User: The target is a pentapeptide repeat-containing protein from Burkholderiales.

Target sequence: MSSQLIILAHDMWRKGAGGAPAGLVGQADSFAYAGLDLDLAQFAGSAFAGTSFAATSFKQAGWSACQFTGCNFTQCDFSGISVTGCTFVNCSFSESQFNAARLSGSTFTGCTWTGLSFDGGSWSQVDVLDCRGHRVTASNLRGQQVNFTGSHFEELEFSNAVINS

Starting nanobody, numbered sequentially along the chain: QVQLQESGGGLVQPGGSLRLSCAASGRTFNTLYMSWFRQAPGKEREFVATAVVLFGYTFYADSVQGRFTVSRDNAKNTVYLQMNSLKPEDTAVYYCAIFGIGSRGRGADYWGQGTQVTVSS

Here is the predicted structure of the unmutated complex.
């Protein structure tokens, strides 16, 4: 069963067009997706190379032990997502929200963050290395063991944030 | 907008076959799924089968798996439902439906008027 089939089946399930809820385990993906409802989707132990998601919802999804290389996420809703043990290398995130997202044991390397919000988020053991950010906001973000080595942010607006206290 | 026209319904004996067609016209360029649903008297409309337009994947309800086949003719913007080994419980009005890119929530963006299938001896 291909990763593409599993992802589209989840969207179908959410929309009432058949399909089945996705458990993407140990898959490889490199496709472009747009306008999908991937709320509650679970990605585990999977590799995404050059994959793109546009205008796609990942509310309350769970990503664990996944690798993303050269991926693009545009106008996505990551509200309440749980991201654990994932790596993001040379990925681009734009015009997206991570409100109430829980990030743990995860690394972003060489990524671009543009027009993102992280309100009410919880980060634990998160490395943000050599990333560039523009218009990144957060209110009430809580983080422990967060590392921003080599990263540069413009128009960074964090309010009521407690990071590495 | 998009208009959907079903055809091919009729009366058939148990064990028989029918082929339904659904022709789509209008602005169909944003179509993601073309699906079949059915509604028996006194029951809610239920999913039957889906064809994924871009990638050629198909999906079926458990009750029809192995008996029904959905297919598409890209050139004619037409989806088909080949129904084999028909049973009385397959009796229903069959509807064609389109789900567009960016659909949210349950329910299709466009529906046809339906075609009656009756399986009776």
């Amino acid at each position: 069963m291909s990763s593409q089939l599993i992802i589209l089946a989840h969207d179908m399930w959410r929309k009432g067009a058949g399909g089945a809820p996705a458990g993407l385990v140990g898959q490889a993906d490199s496709f472009a997706y747009a306008g999908l409802d991937l709320d509650l989707a679970q990605f585990a132990g999977s590799a995404f190379a050059g994959t793109s998601f546009a205008a796609t919802s990942f509310k309350q999804a769970g990503w664990s032990a996944c690798q993303f290389t050269g991926c693009n996420f545009t106008q996505c809703d990551f509200s309440g997502i749980s991201v654990t043990g994932c790596t993001f290398v040379n990925c681009s995130f734009s015009e997206s929200q991570f409100n109430a997202a829980r990030l743990s044991g995860s690394t972003f390397t060489g990524c671009t963050w543009t027009g993102l919000s992280f309100d009410g988020g919880s980060w634990s053991q998160v490395d943000v290395l050599d990333c560039r950010g523009h218009r990144v906001t957060a209110s009430n973000l809580r983080g422990q063991q967060v590392n921003f080595t080599g990263s540069h942010f413009e128009e960074l607006e964090f309010s009521n944030a407690v990071i590495n206290s | 907008q998009v208009q959907l026209q079903e055809s091919g319904g009729g009366l058939v004996q148990p064990g028989g076959s029918l082929r339904l067609s659904c022709a789509a016209s209008g602005r169909t360029f944003n179509t993601l799924y073309m699906s079949w649903f059915r509604q028996a008297p006194g029951k809610e409309r239920e999913f039957v089968a889906t064809a994924v337009v871009l990638f050629g994947y198909t999906f079926y309800a458990d009750s029809v798996q192995g008996r029904f086949t959905v297919s598409r003719d890209n050139a004619k913007n037409t989806v088909y439902l080949q129904m084999n080994s028909l049973k009385p419980e397959d009796t229903a009005v069959y509807y064609c439906a389109i789900f567009g890119i960016g659909s949210r929530g349950r329910g299709a963006d466009y529906w046809g008027q339906g075609t009656q299938v009756t399986v009776s001896s």

Expert: All structures and binding effects here are computed, and only experiments could confirm them.

User: What does I101K do?

Expert: The binder's Ile101, in CDR3, only grazes the target's Ala34. The swap brings a large predicted gain, making this mutant the best design so far. Lys101 rests against the target's Gly35, and the backbone of the neighbouring binder residue, Gly100, picks up a hydrogen bond to the target's Lys15. A flexible, polar side chain may suit this lightly contacted spot better than a branched, oily one and let the loop settle. Lys101 is carried forward.

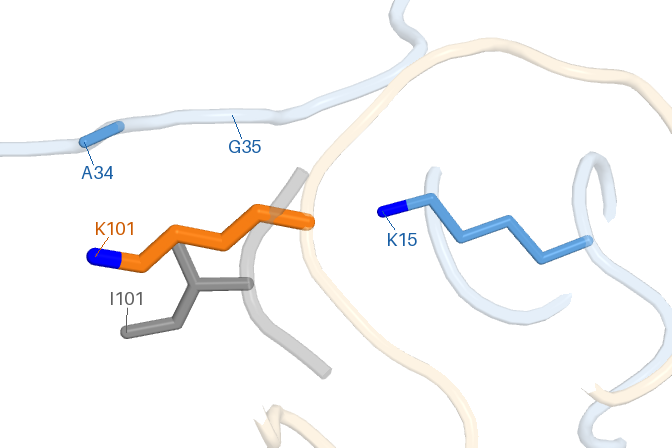
I101K, with the old side chain in gray, the new one in orange, and target residues Lys15, Ala34 and Gly35 in blue. Here and below, any dashes link polar atoms that lie close in one sampled model; the text follows the consensus of the predictions, so the two can differ.

User: How does R106S fare on that background?

Expert: Arg106, also in CDR3, hydrogen-bonds to the backbone of the target's Trp13 and lies against its Lys15. The result is a predicted loss. Ser106 just brushes the target's Arg14 and Lys15, and is probably too short to reach the backbone as arginine does.

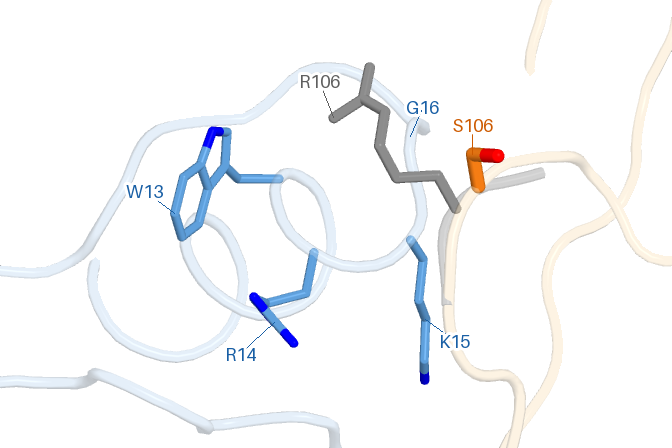
R106S beside target residues Trp13 to Gly16.

User: What about F99T?

Expert: Phe99 in CDR3 covers the target's Lys15, Gly16 and Ala17, where a helix gives way to a loop. Threonine gives a predicted loss. It keeps only the Lys15 contact, although the binder's Phe59 now meets the target's Gly19. A broad ring likely covers this stretch of backbone better than a small side chain can.

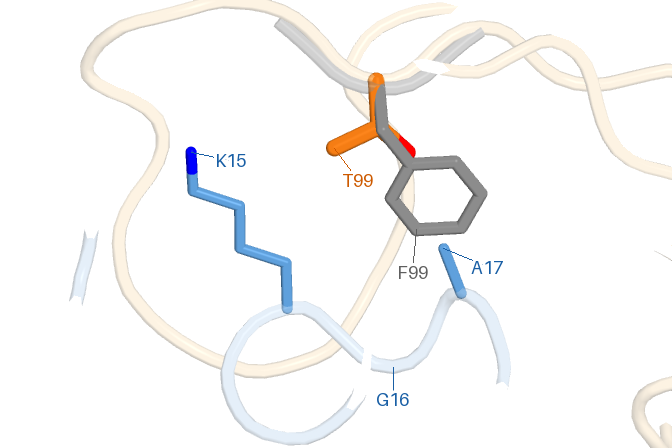
F99T with target residues Lys15, Gly16 and Ala17.

User: And T50W+F59Y?

Expert: Both are binder framework positions. Thr50 hydrogen-bonds to the backbone of the target's Ala17, while Phe59 sits against Leu5, Ala9 and Met12 on the target's helix. The pair causes a large predicted loss, and the nanobody can no longer be placed reliably. Tryptophan may be too bulky for threonine's niche, but the effects of the two swaps cannot be separated.

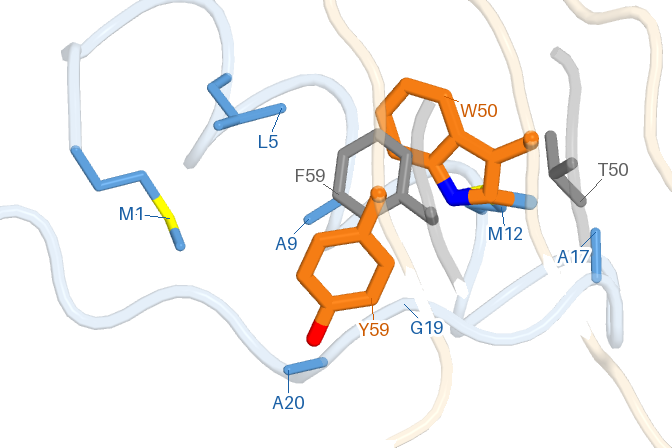
T50W+F59Y with target residues including Leu5, Ala9, Met12 and Ala17.

User: What happens with G100Y?

Expert: Gly100 in CDR3 uses its backbone to hydrogen-bond to the target's Lys15. This mutant shows a predicted loss. Tyr100 hardly meets Lys15 and the bond is gone, even as the binder's Arg104 gains a hydrogen bond to the target's Leu36 backbone and a contact with its Asp37. Glycine may permit a loop shape that tyrosine disturbs.

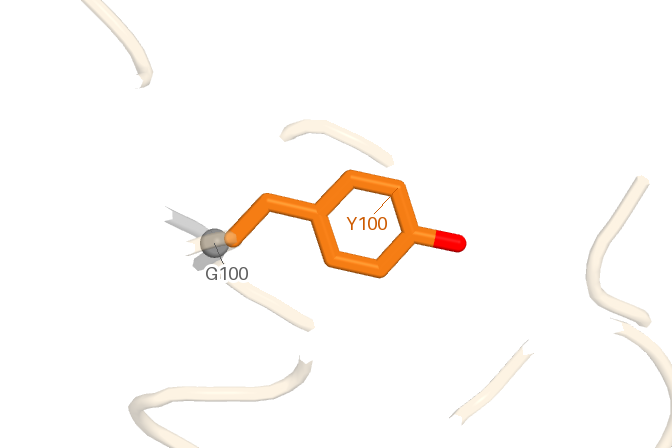
Close-up of G100Y, with no target residue near enough to be drawn.

User: How about F59L?

Expert: The framework's Phe59 touches the target's Leu5, Ala9 and Met12. With leucine, predicted binding is essentially unchanged, and the best design so far keeps Phe59. Leu59 holds on to Met12 alone, which suggests that the Leu5 and Ala9 contacts add little from this position.

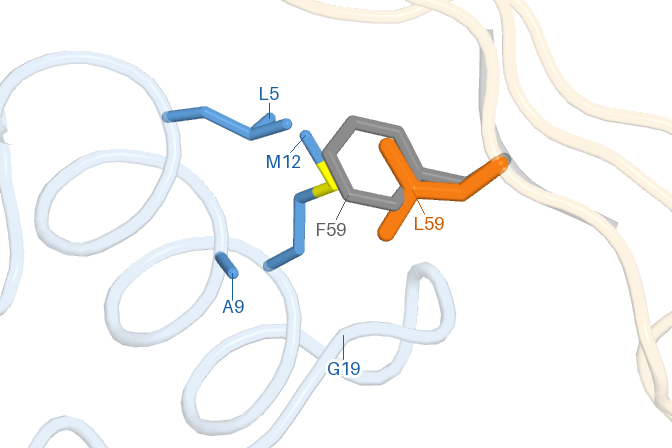
F59L with target residues Leu5, Ala9, Met12 and Gly19.

User: What comes of V52M?

Expert: Val52 in CDR2 makes only glancing contact with the target's Leu8 and Met12. A predicted loss follows. Met52 presses more fully against both, but the binder's Tyr57 loses its own contact with Leu8. The longer side chain may be competing with a neighbour for the same patch of helix.

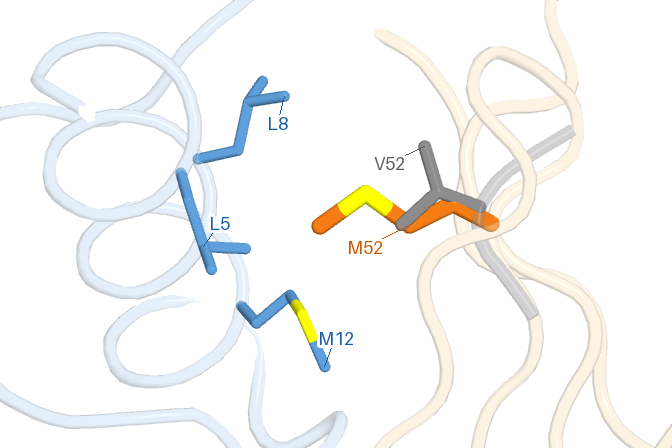
V52M with target residues Leu5, Leu8 and Met12.

User: And G107P?

Expert: Gly107 in CDR3 shares a backbone-to-backbone hydrogen bond with the target's Lys15. Proline leads to a predicted loss. It makes no stable contact with the target, although a salt bridge appears between the binder's Arg104 and the target's Asp37. Proline lacks a backbone NH and restricts the loop's shape, and either could explain the missing bond.

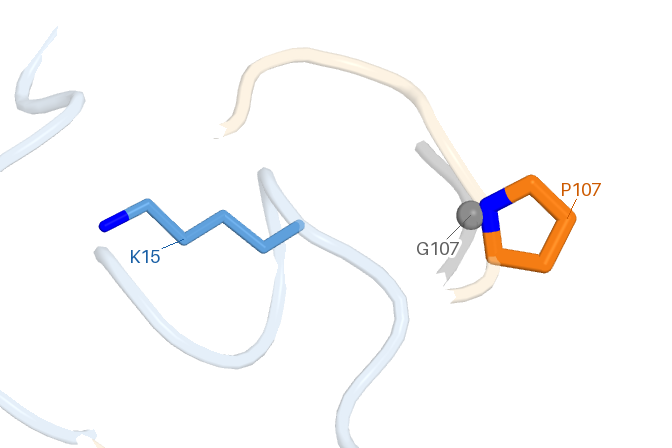
G107P with the target's Lys15.

User: What does Y33D do?

Expert: Tyr33 in CDR1 hydrogen-bonds to the target's Asp11 and nestles against that residue, Met12 and Ala17. Here the predicted loss is large. Asp33 forms a salt bridge with the target's Lys15 but puts a negative charge beside Asp11. CDR2 gains contacts with the target's Leu8, Met12 and Phe31, while in CDR3 Phe99 leaves the target's Gly16 and Gly100 loses its bond to Lys15. Charge repulsion and the missing ring probably outweigh the new contacts.

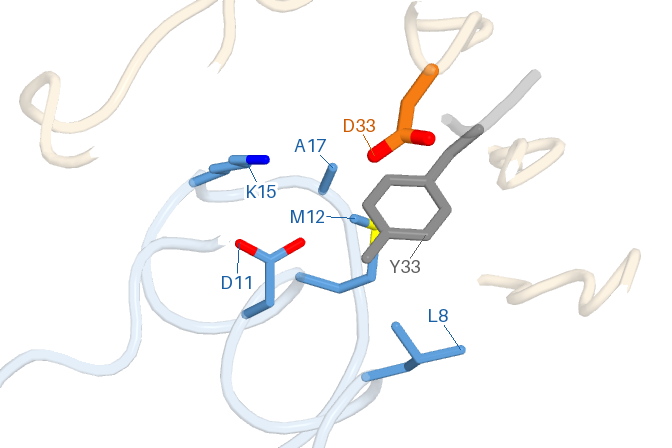
Y33D with target residues Leu8, Asp11, Met12, Lys15 and Ala17.

User: How does R106N compare?

Expert: The binder's Arg106 reaches the target's Trp13 backbone and leans on its Lys15. Asparagine produces a predicted loss. It merely skims the target's Lys15 and Gly16, and the binder's Gly100 and Gly107 both lose their backbone bonds to Lys15. Arginine may therefore help hold the surrounding loop in place.

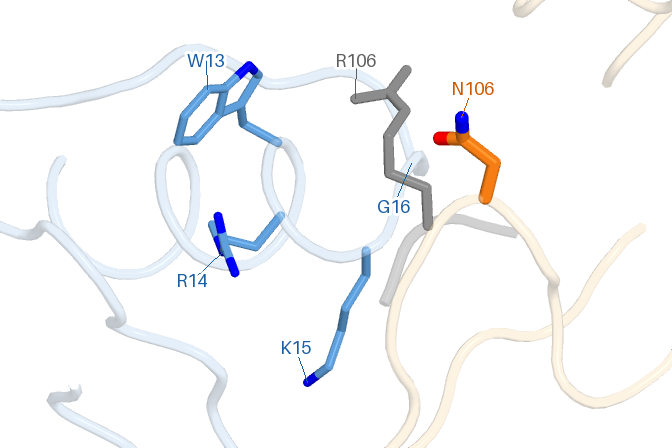
R106N with target residues Trp13 to Gly16.

User: What about F99P?

Expert: The binder's Phe99 lies across the target's Lys15, Gly16 and Ala17. The swap comes with a large predicted loss, and no dependable binding arrangement emerges. Like threonine, proline removes the aromatic ring, and it may also distort the base of CDR3.

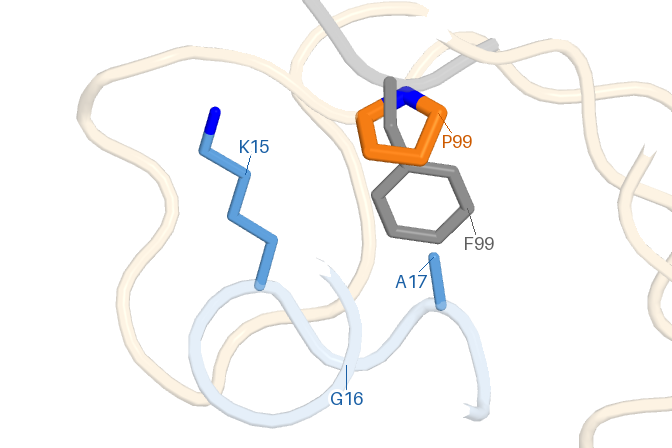
F99P with target residues Lys15, Gly16 and Ala17.

User: What happens with Y57F+K101L?

Expert: Tyr57 in CDR2 hydrogen-bonds to the target's Ser2 and Gln4 and rests on its Gln4, Leu5 and Leu8. The binder's Lys101 touches the target's Gly35. Together the swaps give a large predicted loss. Phe57 keeps the ring contacts but, lacking a hydroxyl, drops the hydrogen bonds. Leu101 only grazes the target's Ala34, and the bond from the binder's Gly100 to the target's Lys15 disappears, leaving things much as they are with isoleucine at 101. Either swap, or both, could be responsible.

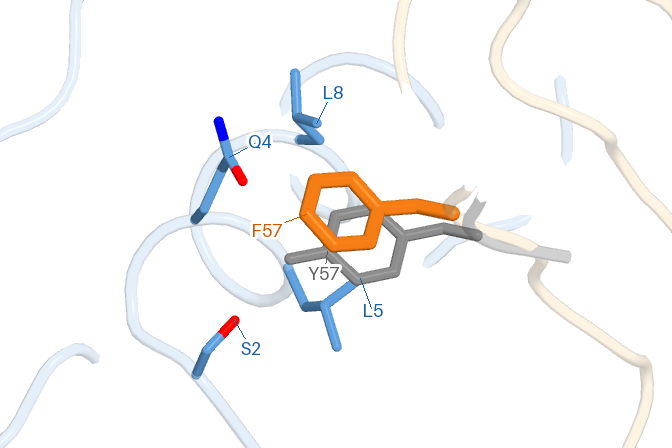
Y57F with target residues Ser2, Gln4, Leu5 and Leu8.

User: And F99Q+K101L?

Expert: In CDR3, Phe99 covers the target's Lys15 to Ala17, and Lys101 meets the target's Gly35. This mutant suffers a large predicted loss. Its position on the target is too uncertain to read contacts from. Changing both residues may deprive the loop of support, though neither swap's share is known.

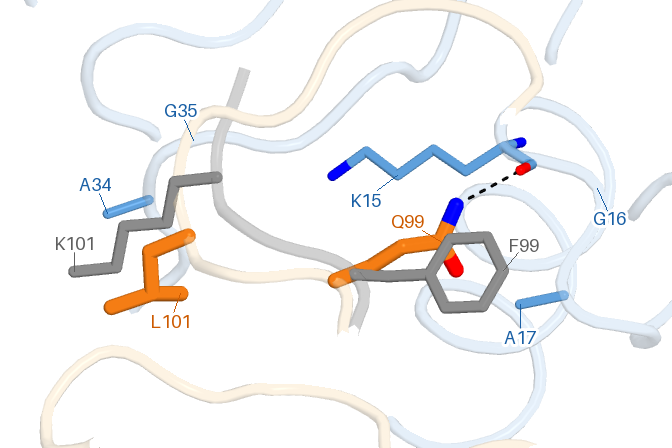
F99Q+K101L with target residues Lys15 to Ala17, Ala34 and Gly35.

User: How does Y33K fare?

Expert: The binder's Tyr33 bonds to the target's Asp11 and also touches its Met12 and Ala17. Lysine results in a large predicted loss, with no trustworthy placement of the nanobody. A positive charge might seem a match for Asp11, but both charges fare poorly here, suggesting that the site favors tyrosine's ring and hydroxyl.

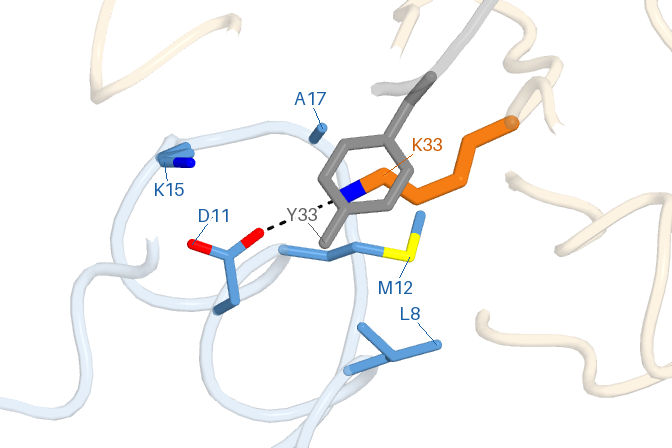
Y33K with target residues Leu8, Asp11, Met12, Lys15 and Ala17.

User: What comes of Y33S+Y57R?

Expert: These binder tyrosines both lie along the target's helix, Tyr33 bonding to the target's Asp11 and Tyr57 to its Ser2 and Gln4. The outcome is a large predicted loss. The complex is too uncertain for new contacts to be assigned. Removing both rings plausibly strips away much of the grip on the helix, but neither swap is tested alone.

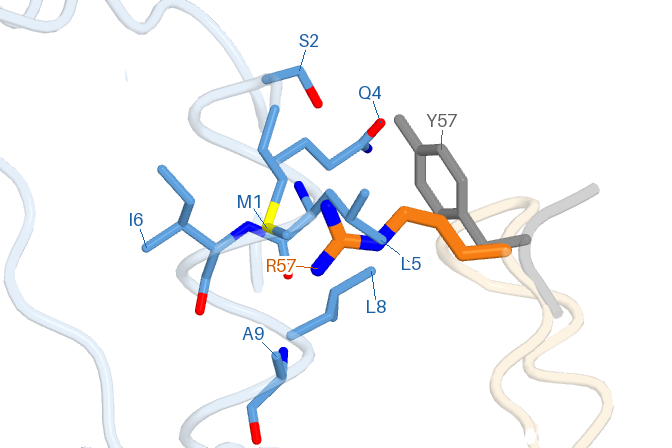
Y57R, with the mutant laid onto the earlier design's pose, beside target residues including Ser2, Gln4, Leu5 and Leu8.

User: What does S35P do?

Expert: The binder's Ser35, in CDR1, has only a faint contact with the target's Ala17. Proline incurs a large predicted loss. Pro35 touches Ala17 just as lightly, but the binder's Thr50 loses its hydrogen bond to that residue's backbone. Proline may distort the local fold and so shift neighbours that do engage the target.

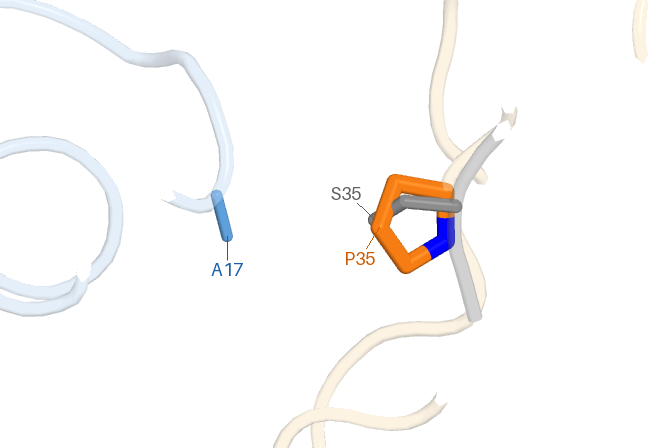
S35P with the target's Ala17.

User: How about F59W+R106Q?

Expert: The framework's Phe59 sits on the target's Leu5, Ala9 and Met12, while Arg106 in CDR3 bonds to the target's Trp13 backbone and touches its Lys15. The pair yields a predicted gain and becomes the best design so far. Trp59 gives up Leu5, keeps Ala9 and Met12, and extends over the target's Gly18, Gly19 and Ala20. Gln106 only brushes the target's Arg14 to Gly16. The wider ring, spanning helix and loop, is the likelier source of the gain, since the other swaps at 106 bring predicted losses, but no mutant isolates it.

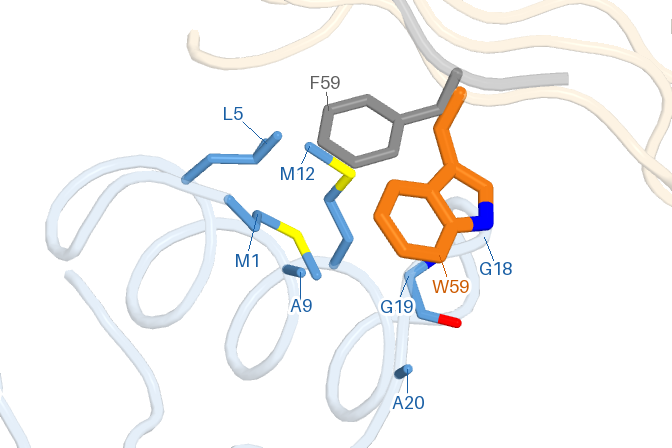
F59W with target residues including Leu5, Ala9, Met12 and Gly18 to Ala20.

User: Which design is best overall?

Expert: It is I101K+F59W+R106Q, with a large predicted gain over the start and a confidently modelled interface.

Final sequence: QVQLQESGGGLVQPGGSLRLSCAASGRTFNTLYMSWFRQAPGKEREFVATAVVLFGYTWYADSVQGRFTVSRDNAKNTVYLQMNSLKPEDTAVYYCAIFGKGSRGQGADYWGQGTQVTVSS

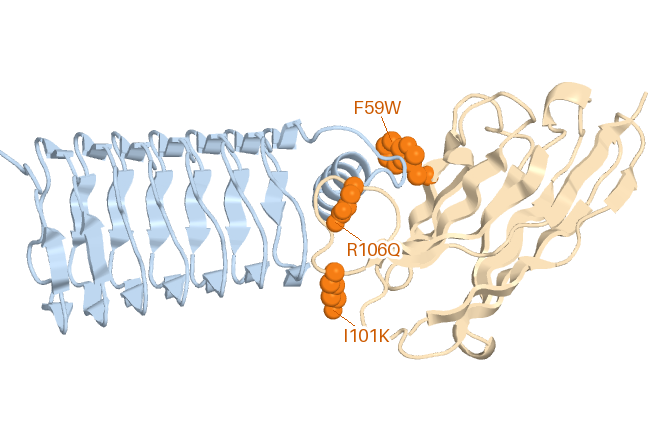
The whole final complex, with the target in pale blue, the binder in pale orange and the side chains that differ from the start as orange spheres.

User: What does this target want from a binder?

Expert: The predictions favor aromatic side chains along the target's helix from Gln4 to Lys15 and over the small residues of the loop that follows. On the binder, that means tyrosine at 33, offering both a ring and a hydrogen bond to the target's Asp11, and phenylalanine at 99. The binder's Phe47, Phe55 and Tyr57 extend this surface, though their separate contributions are untested. Position 59 appears to suit a hydrophobic residue touching the target's Met12: leucine is tolerated, and the best design has tryptophan.

They also favor hydrogen bonds involving backbone, from the binder's Thr50 to the target's Ala17 and from the binder's Gly100 and Gly107 to the target's Lys15. Lysine at binder position 101, beside the target's Gly35, is the one swap that gives a predicted gain by itself.

In the binder, the predictions argue against either charge at 33, proline at 35, 99 or 107, extra bulk at 52 or 100, and serine or asparagine in place of Arg106. New contacts that come at the expense of existing ones often add up to a predicted loss.